Scientist: The target is a peptidase A2 domain-containing protein from Pseudobacteroides cellulosolvens: MINISSKDGLIYVDATLMHGDRSITIKNALVDTGSSATVISRDIAHSLGMRPEPTDIINSVQGIGGSESVVEKKIDAISLDDVAATNFDIQVGAMNYGIDLDAIIGLDLLTACKVVMNLEAYTLTALKE

The starting binder is a nanobody, numbered sequentially along its chain: QVQLVESGGRLVQTGGSLRLSCAASGDTSSIDIMGWFRQAPGKEREFVAAIFWSDGSTYYADSVAGRFTISRDNAKNTVALQMNSLKPEDTAIYYCAAGPIKDNVVRFDYWGQGTQVTVSS

Modelled complex:
């Protein structure tokens, strides 16, 4: 069971990012079901050892706050408590959304992990097979 | 079904060391990852460390990196957590967790009952 929290009308979750023997836990990653993709800040990506490469794929992420150009990277794992996606295509962006934000948890991760959001209990639950 | 049993939790002083063990039994063929989580009073459960069964890759939370080491013994279906340089903030119930990987998604489906670690000032 994954606990989420509310602040100023937005919902957040803790996410643990794992790449190249490094691990960073992002407190209060924004849960955004209006975002097509999961995005982390450039600072977080650099802390995980991700570097800009000439062959990087550039994508556009659609969300409630508009669209942003992002750089696609493959992360070893991204975890929401008892469920994690491995070898996951994550997006790296400037995170210019008018709030101080290190990560957005988008529909790609939520659907991959088969989560159910319960806004009464403030939980995400990964469905078992 | 998989059963996980933790052992080794006790009271230790700040700066001390402790080794936790978790033994898996039952249908252990469904285990592709094992790891440790912890929960302090009044806090949410948090990730501590994990080891992937296929290649032995290990991952650690920032708060324990360099102090804790996860290891495995495939012959015994056992993982251990060596905890060094313990701090009062490491006080928690430590849970062993395990599960499968399917379609690049890890599910920690199996959980132990937990073992208490208390680090005194």
């Amino acid at each position: 069971m994954i606990n989420i929290s509310s602040k100023d009308g937005l919902i957040y979750v803790d996410a643990t990012l794992m790449h190249g023997d490094r691990s960073i836990t992002i407190k209060n990653a924004l849960v955004d079901t209006g975002s097509s993709a999961t995005v982390i800040s450039r600072d977080i990506a650099h802390s995980l050892g991700m570097r800009p490469e000439p062959t990087d794929i550039i994508n556009s992420v659609q969300g409630i706050g508009g669209s942003e150009s992002v750089v696609e990277k493959k992360i070893d794992a991204i975890s929401l408590d008892d469920v994690a996606a491995t070898n996951f295509d994550i997006q790296v962006g400037a995170m210019n959304y008018g709030i101080d934000l290190d990560a957005i948890i988008g529909l790609d991760l939520l659907t991959a992990c088969k989560v159910v959001m319960n806004l009464e209990a403030y939980t995400l639950t990964a469905l078992k097979e | 079904q998989v059963q996980l049993v933790e052992s080794g939790g006790r009271l230790v002083q700040t700066g001390g060391s402790l080794r936790l063990s978790c033994a898996a039994s039952g249908d252990t063929s469904s285990i592709d990852i094992m790891g440790w989580f912890r929960q302090a009073p009044g806090k949410e459960r948090e990730f501590v460390a994990a080891i992937f069964w296929s290649d032995g890759s290990t991952y650690y939370a920032d708060s324990v990196a360099g102090r804790f080491t996860i290891s495995r013994d495939n012959a015994k279906n056992t993982v251990a957590l060596q905890m060094n340089s313990l701090k009062p903030e490491d006080t928690a119930i430590y849970y062993c967790a395990a599960g499968p990987i399917k379609d690049n998604v890890v599910r920690f489906d199996y959980w132990g009952q937990g073992t208490q670690v208390t680090v005194s000032s």

Where do they meet?

Colleague: The binder's CDR3 loop runs along a target strand, with Asn104, Val106 and Phe108 pairing backbone to backbone with target Thr86, Ala84 and Asp82. Nearby, binder Arg45 forms a salt bridge with target Asp81, and binder Phe47 and Tyr59 rest against target Met18. All structures and binding effects here are computed estimates that experiments would have to confirm.

Scientist: What happens with the binder replacements Tyr59→Arg and Lys102→Glu?

Colleague: The variant is a much poorer predicted binder. Tyr59, in CDR2, touches target Met18 and hydrogen-bonds to Asp76, while Lys102, in CDR3, pairs with target Glu129. Afterwards there is no reliable placement. Putting one acid beside another may cause repulsion, though either replacement could be responsible.

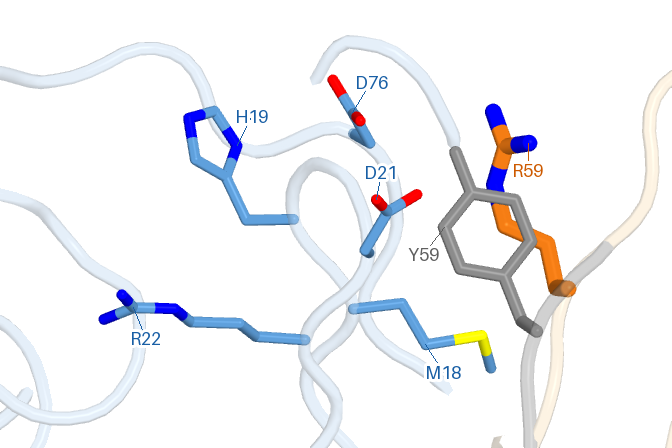
Tyr59→Arg near target Met18 and Asp76, with the old side chain gray, the new one orange and target residues blue. The close-ups each come from a single predicted structure, whose polar contacts are dashed; only those that persist from model to model count as bonds in the text.

Scientist: And Tyr59→Arg with Phe108→Ile?

Colleague: That gives a poorer predicted binder than the running best, still the starting design. The binder loses the rings lying against target Met18 and Asp82, and its position becomes uncertain. Arginine could in principle pair with Asp76, but any such benefit is evidently insufficient here.

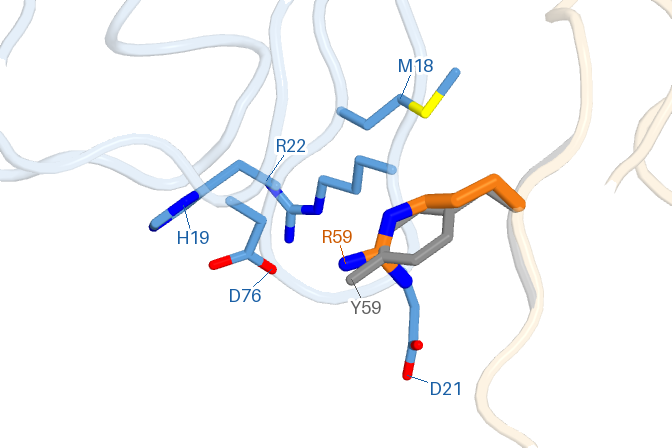
Tyr59→Arg near target Met18 and Asp76, overlaid on the earlier design's pose.

Scientist: What about Asn104→Val alone?

Colleague: It is a far poorer predicted binder, with no dependable docking. Asn104 hydrogen-bonds to target Thr86 through its backbone, which valine also has. Perhaps asparagine permits a loop shape that a branched side chain resists.

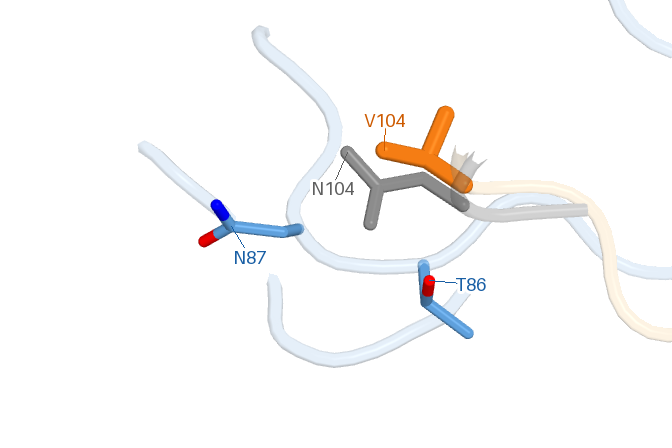
Asn104→Val beside target Thr86 and Asn87.

Scientist: How do Val105→Ile and Val106→Ile fare?

Colleague: Together they make a better predicted binder and become the running best. In CDR3, Val105 only grazes a hydrophobic patch on the target, whereas Ile105 settles against its Ala85 and Ala112. Ile106 keeps the backbone bond to target Ala84 and also reaches Thr86. The extra carbons probably fill space while preserving the branching that suits a strand, though I can't divide the credit.

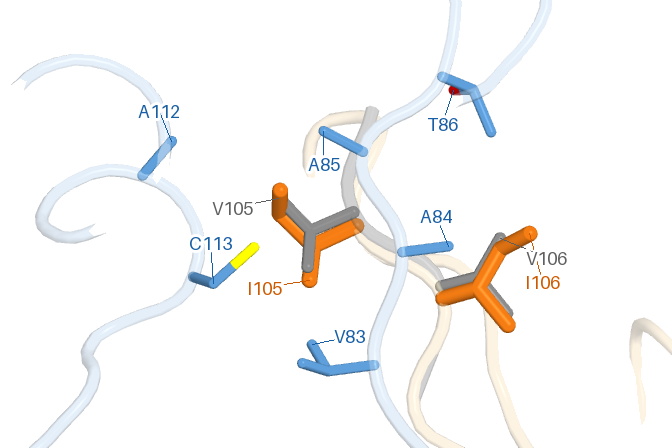
Val105→Ile and Val106→Ile near target Ala84, Ala85, Thr86 and Ala112.

Scientist: From there, what do Ile106→Ser and Asp109→Glu do?

Colleague: The result is a much poorer predicted binder that finds no clear position. Serine removes most of the side chain lying against target Ala84 and Thr86. Asp109, also in CDR3, merely brushes target Lys128 and its replacement keeps the charge, so I suspect the serine more.

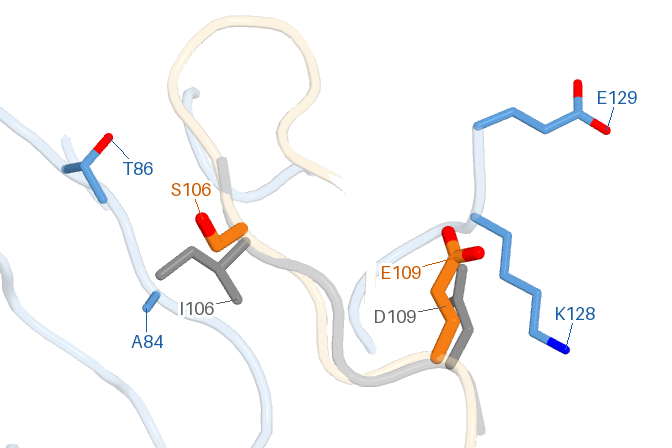
Ile106→Ser and Asp109→Glu near target Ala84, Thr86 and Lys128.

Scientist: And Arg107→Tyr with Asp109→Ile?

Colleague: This pair is a poorer predicted binder. Arg107 in CDR3 touches target Val83 and hydrogen-bonds to the backbone of Cys113 and Leu127. Tyrosine keeps the Val83 contact, and both new residues lean on target Lys128, but those hydrogen bonds disappear. The added contact apparently doesn't compensate.

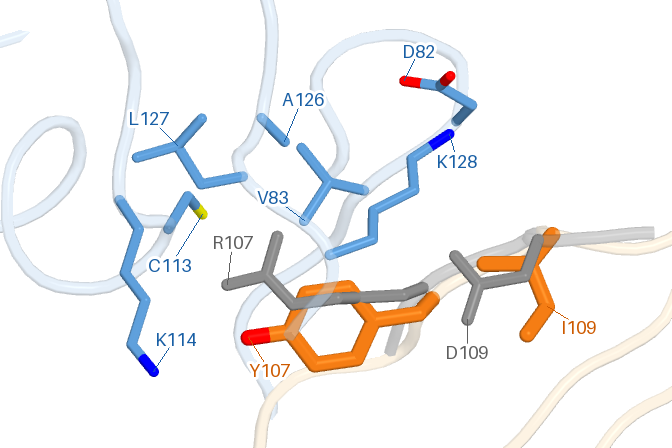
Arg107→Tyr and Asp109→Ile near target Val83, Cys113, Leu127 and Lys128.

Scientist: What comes of Tyr59→Ile and Ile106→Thr?

Colleague: A far poorer predicted binder, with no trustworthy fit. Isoleucine lacks the ring and hydroxyl that Tyr59 offers target Met18 and Asp76. Threonine retains branching but puts a polar group where Ile106 meets target Ala84 and Thr86. Either could matter.

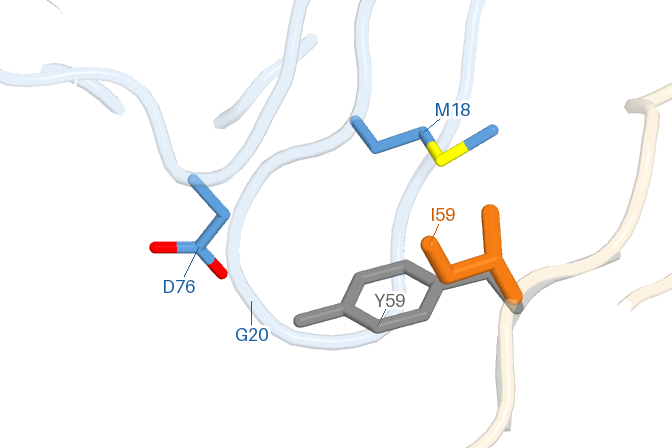
Tyr59→Ile near target Met18 and Asp76, overlaid on the earlier design's pose.

Scientist: How about Asn104→Ala with Ile105→Met?

Colleague: They make a much poorer predicted binder, whose placement is unresolved. As with valine, losing asparagine may disturb the backbone facing target Thr86. Flexible methionine may also fit target Ala85 and Ala112 less snugly than isoleucine.

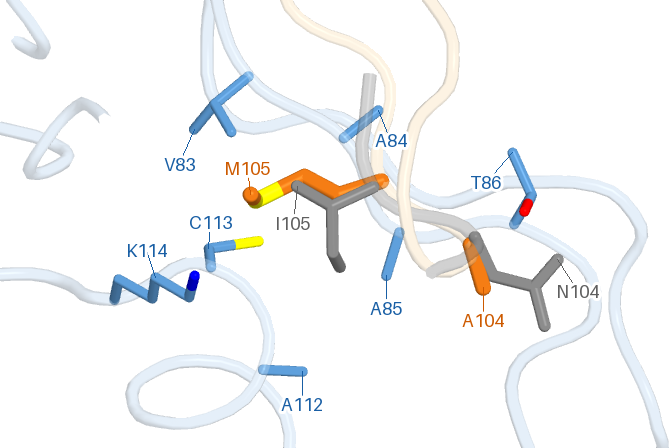
Asn104→Ala and Ile105→Met near target Ala85, Thr86 and Ala112.

Scientist: Suppose we take Ile106→Met and Phe108→Lys?

Colleague: That variant is a far poorer predicted binder than the running best. Both positions pair with the target's backbone, at Ala84 and Asp82, and no firm arrangement survives. Lysine might seem suited to target Asp81 and Asp82, but two flexible side chains may support the pairing less well.

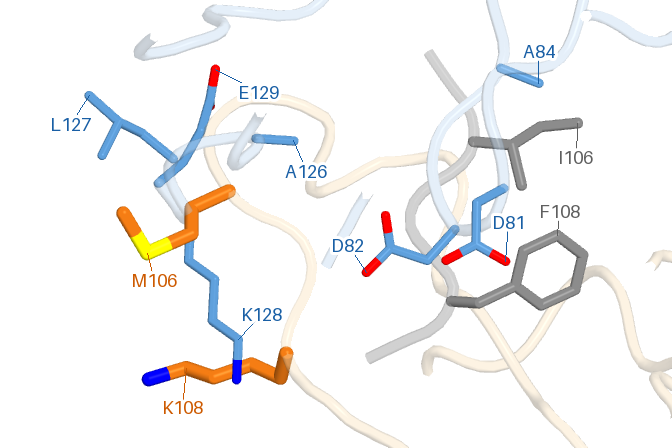
Ile106→Met and Phe108→Lys near target Asp81, Asp82 and Ala84, overlaid on the earlier design's pose.

Scientist: What about Lys102→Glu, Ile106→Phe and Phe108→Arg together?

Colleague: Again we get a much poorer predicted binder, without a settled position. It reverses the charge facing target Glu129, adds bulk over Ala84 and removes the ring against Asp82. Their separate effects can't be untangled.

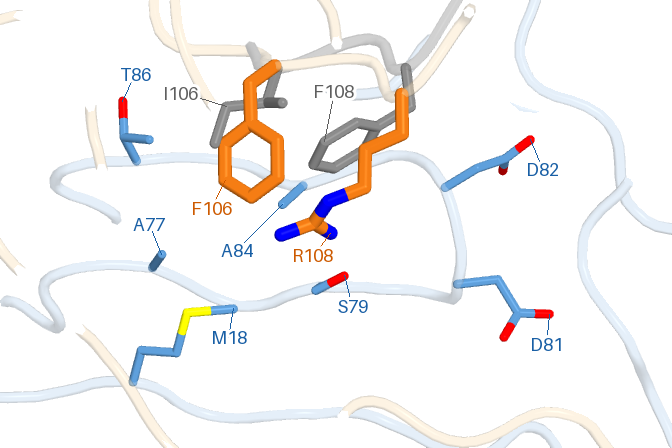
Ile106→Phe and Phe108→Arg near target Asp82, Ala84 and Thr86.

Scientist: And Asn104→Gln with Phe108→Asn?

Colleague: This is a far poorer predicted binder, and its docking is unclear. The replacements sit at either end of the paired stretch, opposite target Thr86 and Asp82. Glutamine keeps the amide but may not support asparagine's loop shape, while Asn108 offers much less surface than phenylalanine.

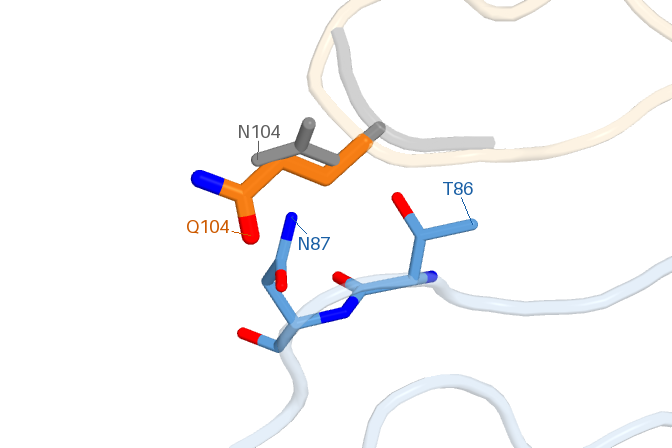
Asn104→Gln beside target Thr86 and Asn87.

Scientist: What does Ile101→Tyr do?

Colleague: It yields a much better predicted binder, the new running best. Ile101 in CDR3 has no consistent target contact, but tyrosine lies against target Thr86 and hydrogen-bonds to it. A ring with a hydroxyl plausibly suits threonine's partly nonpolar, partly polar character. Elsewhere, binder Asp62 gains contact and a hydrogen bond with target Ser23, while binder Tyr59 lets go of Asp76, so that bond seems dispensable.

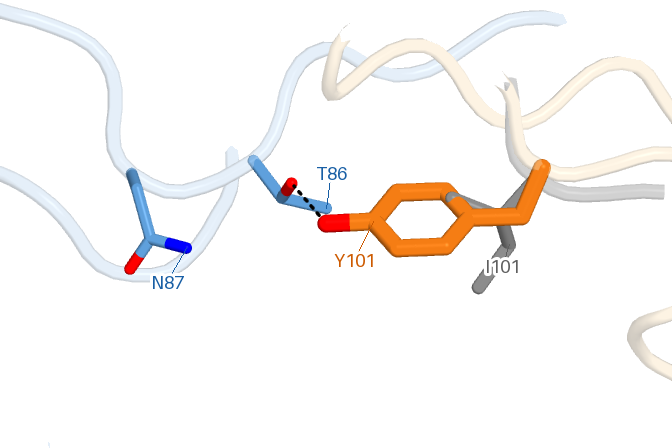
Ile101→Tyr beside target Thr86 and Asn87.

Scientist: How do Ile33→Val, Trp53→Met and Ser57→Ile turn out?

Colleague: The trio is a better predicted binder and is carried forward as the running best. Position 33 is in CDR1 and the others are in CDR2, and none touches the target steadily before or after. Binder Asp62 even loses its hydrogen bond to target Ser23. The contacts don't explain this gain.

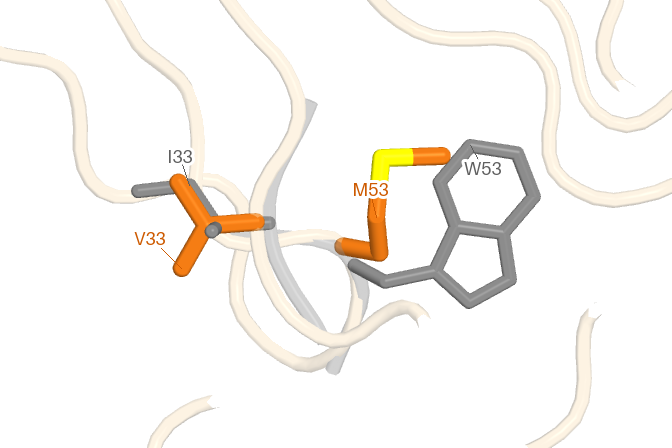
Ile33→Val and Trp53→Met, with no target residue close enough to be drawn.

Scientist: What about Ile106→Gly with Phe108→Val?

Colleague: That leaves a much poorer predicted binder, which can't be placed with confidence. Glycine removes the side chain against target Thr86 and probably loosens the backbone paired with Ala84. Valine also has less surface to lay against target Asp82.

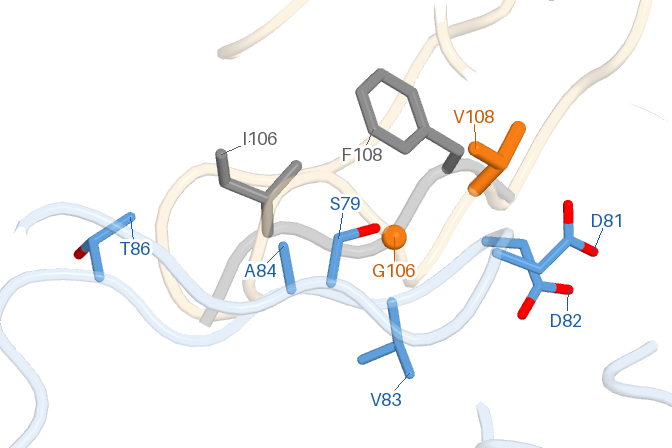
Ile106→Gly and Phe108→Val near target Asp82, Ala84 and Thr86, overlaid on the earlier design's pose.

Scientist: And Tyr101→Lys, Ile105→Val and Phe108→Ser?

Colleague: Combined, they give a far poorer predicted binder with no convincing fit. The rings against target Thr86 and Asp82 go, and the side chain against Ala85, Ala112 and Cys113 shrinks. The starting design docks with Val105, so that replacement alone is an unlikely explanation.

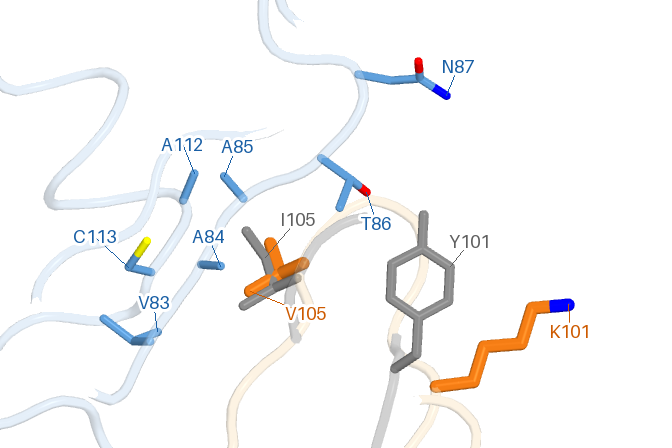
Tyr101→Lys and Ile105→Val near target Ala85, Thr86, Ala112 and Cys113.

Scientist: What happens with Phe108→Trp by itself?

Colleague: It is a much poorer predicted binder. Tryptophan keeps both the backbone bond and the contact with target Asp82, but the salt bridge between binder Arg45 and target Asp81 is lost. The larger ring may disturb that neighbouring pair.

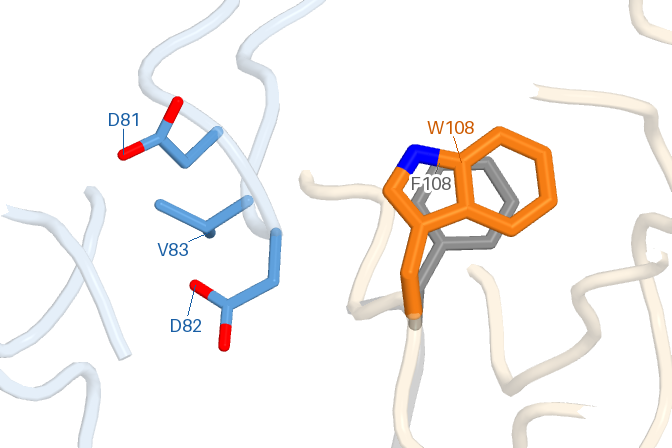
Phe108→Trp beside target Asp81, Asp82 and Val83.

Scientist: Which design is best overall?

Colleague: The one carrying Ile33→Val, Trp53→Met, Ser57→Ile, Ile101→Tyr, Val105→Ile and Val106→Ile, a far better predicted binder than the start: QVQLVESGGRLVQTGGSLRLSCAASGDTSSIDVMGWFRQAPGKEREFVAAIFMSDGITYYADSVAGRFTISRDNAKNTVALQMNSLKPEDTAIYYCAAGPYKDNIIRFDYWGQGTQVTVSS

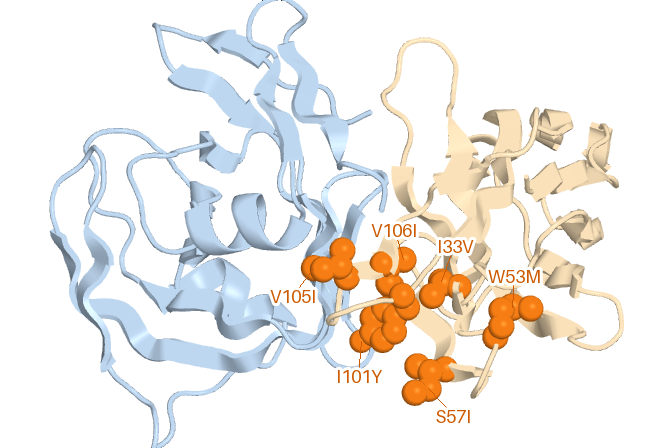
The final complex, with the target pale blue, the binder pale orange and side chains that differ from the start as orange spheres.

Scientist: So what does this target want from a binder?

Colleague: The predictions favor a CDR3 that pairs its backbone with the target strand from Asp82 to Thr86. On the binder, they favor tyrosine at 101 against target Thr86, asparagine at 104, and branched hydrophobic isoleucines at 105 and 106, the former filling the patch at target Ala85, Ala112 and Cys113. They also favor arginine at 107 to bond with the backbone of target Leu127, and phenylalanine at 108 against Asp82. Around that core, the best design keeps binder Arg45 paired with target Asp81, and binder Phe47 and Tyr59 against target Met18.

The clearest things to avoid are valine at 104 and tryptophan at 108, each unfavorable alone. The predictions also count against small, polar, flexible or bulky residues at 106, nonaromatic ones at 108, replacing Tyr59 and an acid at 102, although that evidence comes only from combined replacements.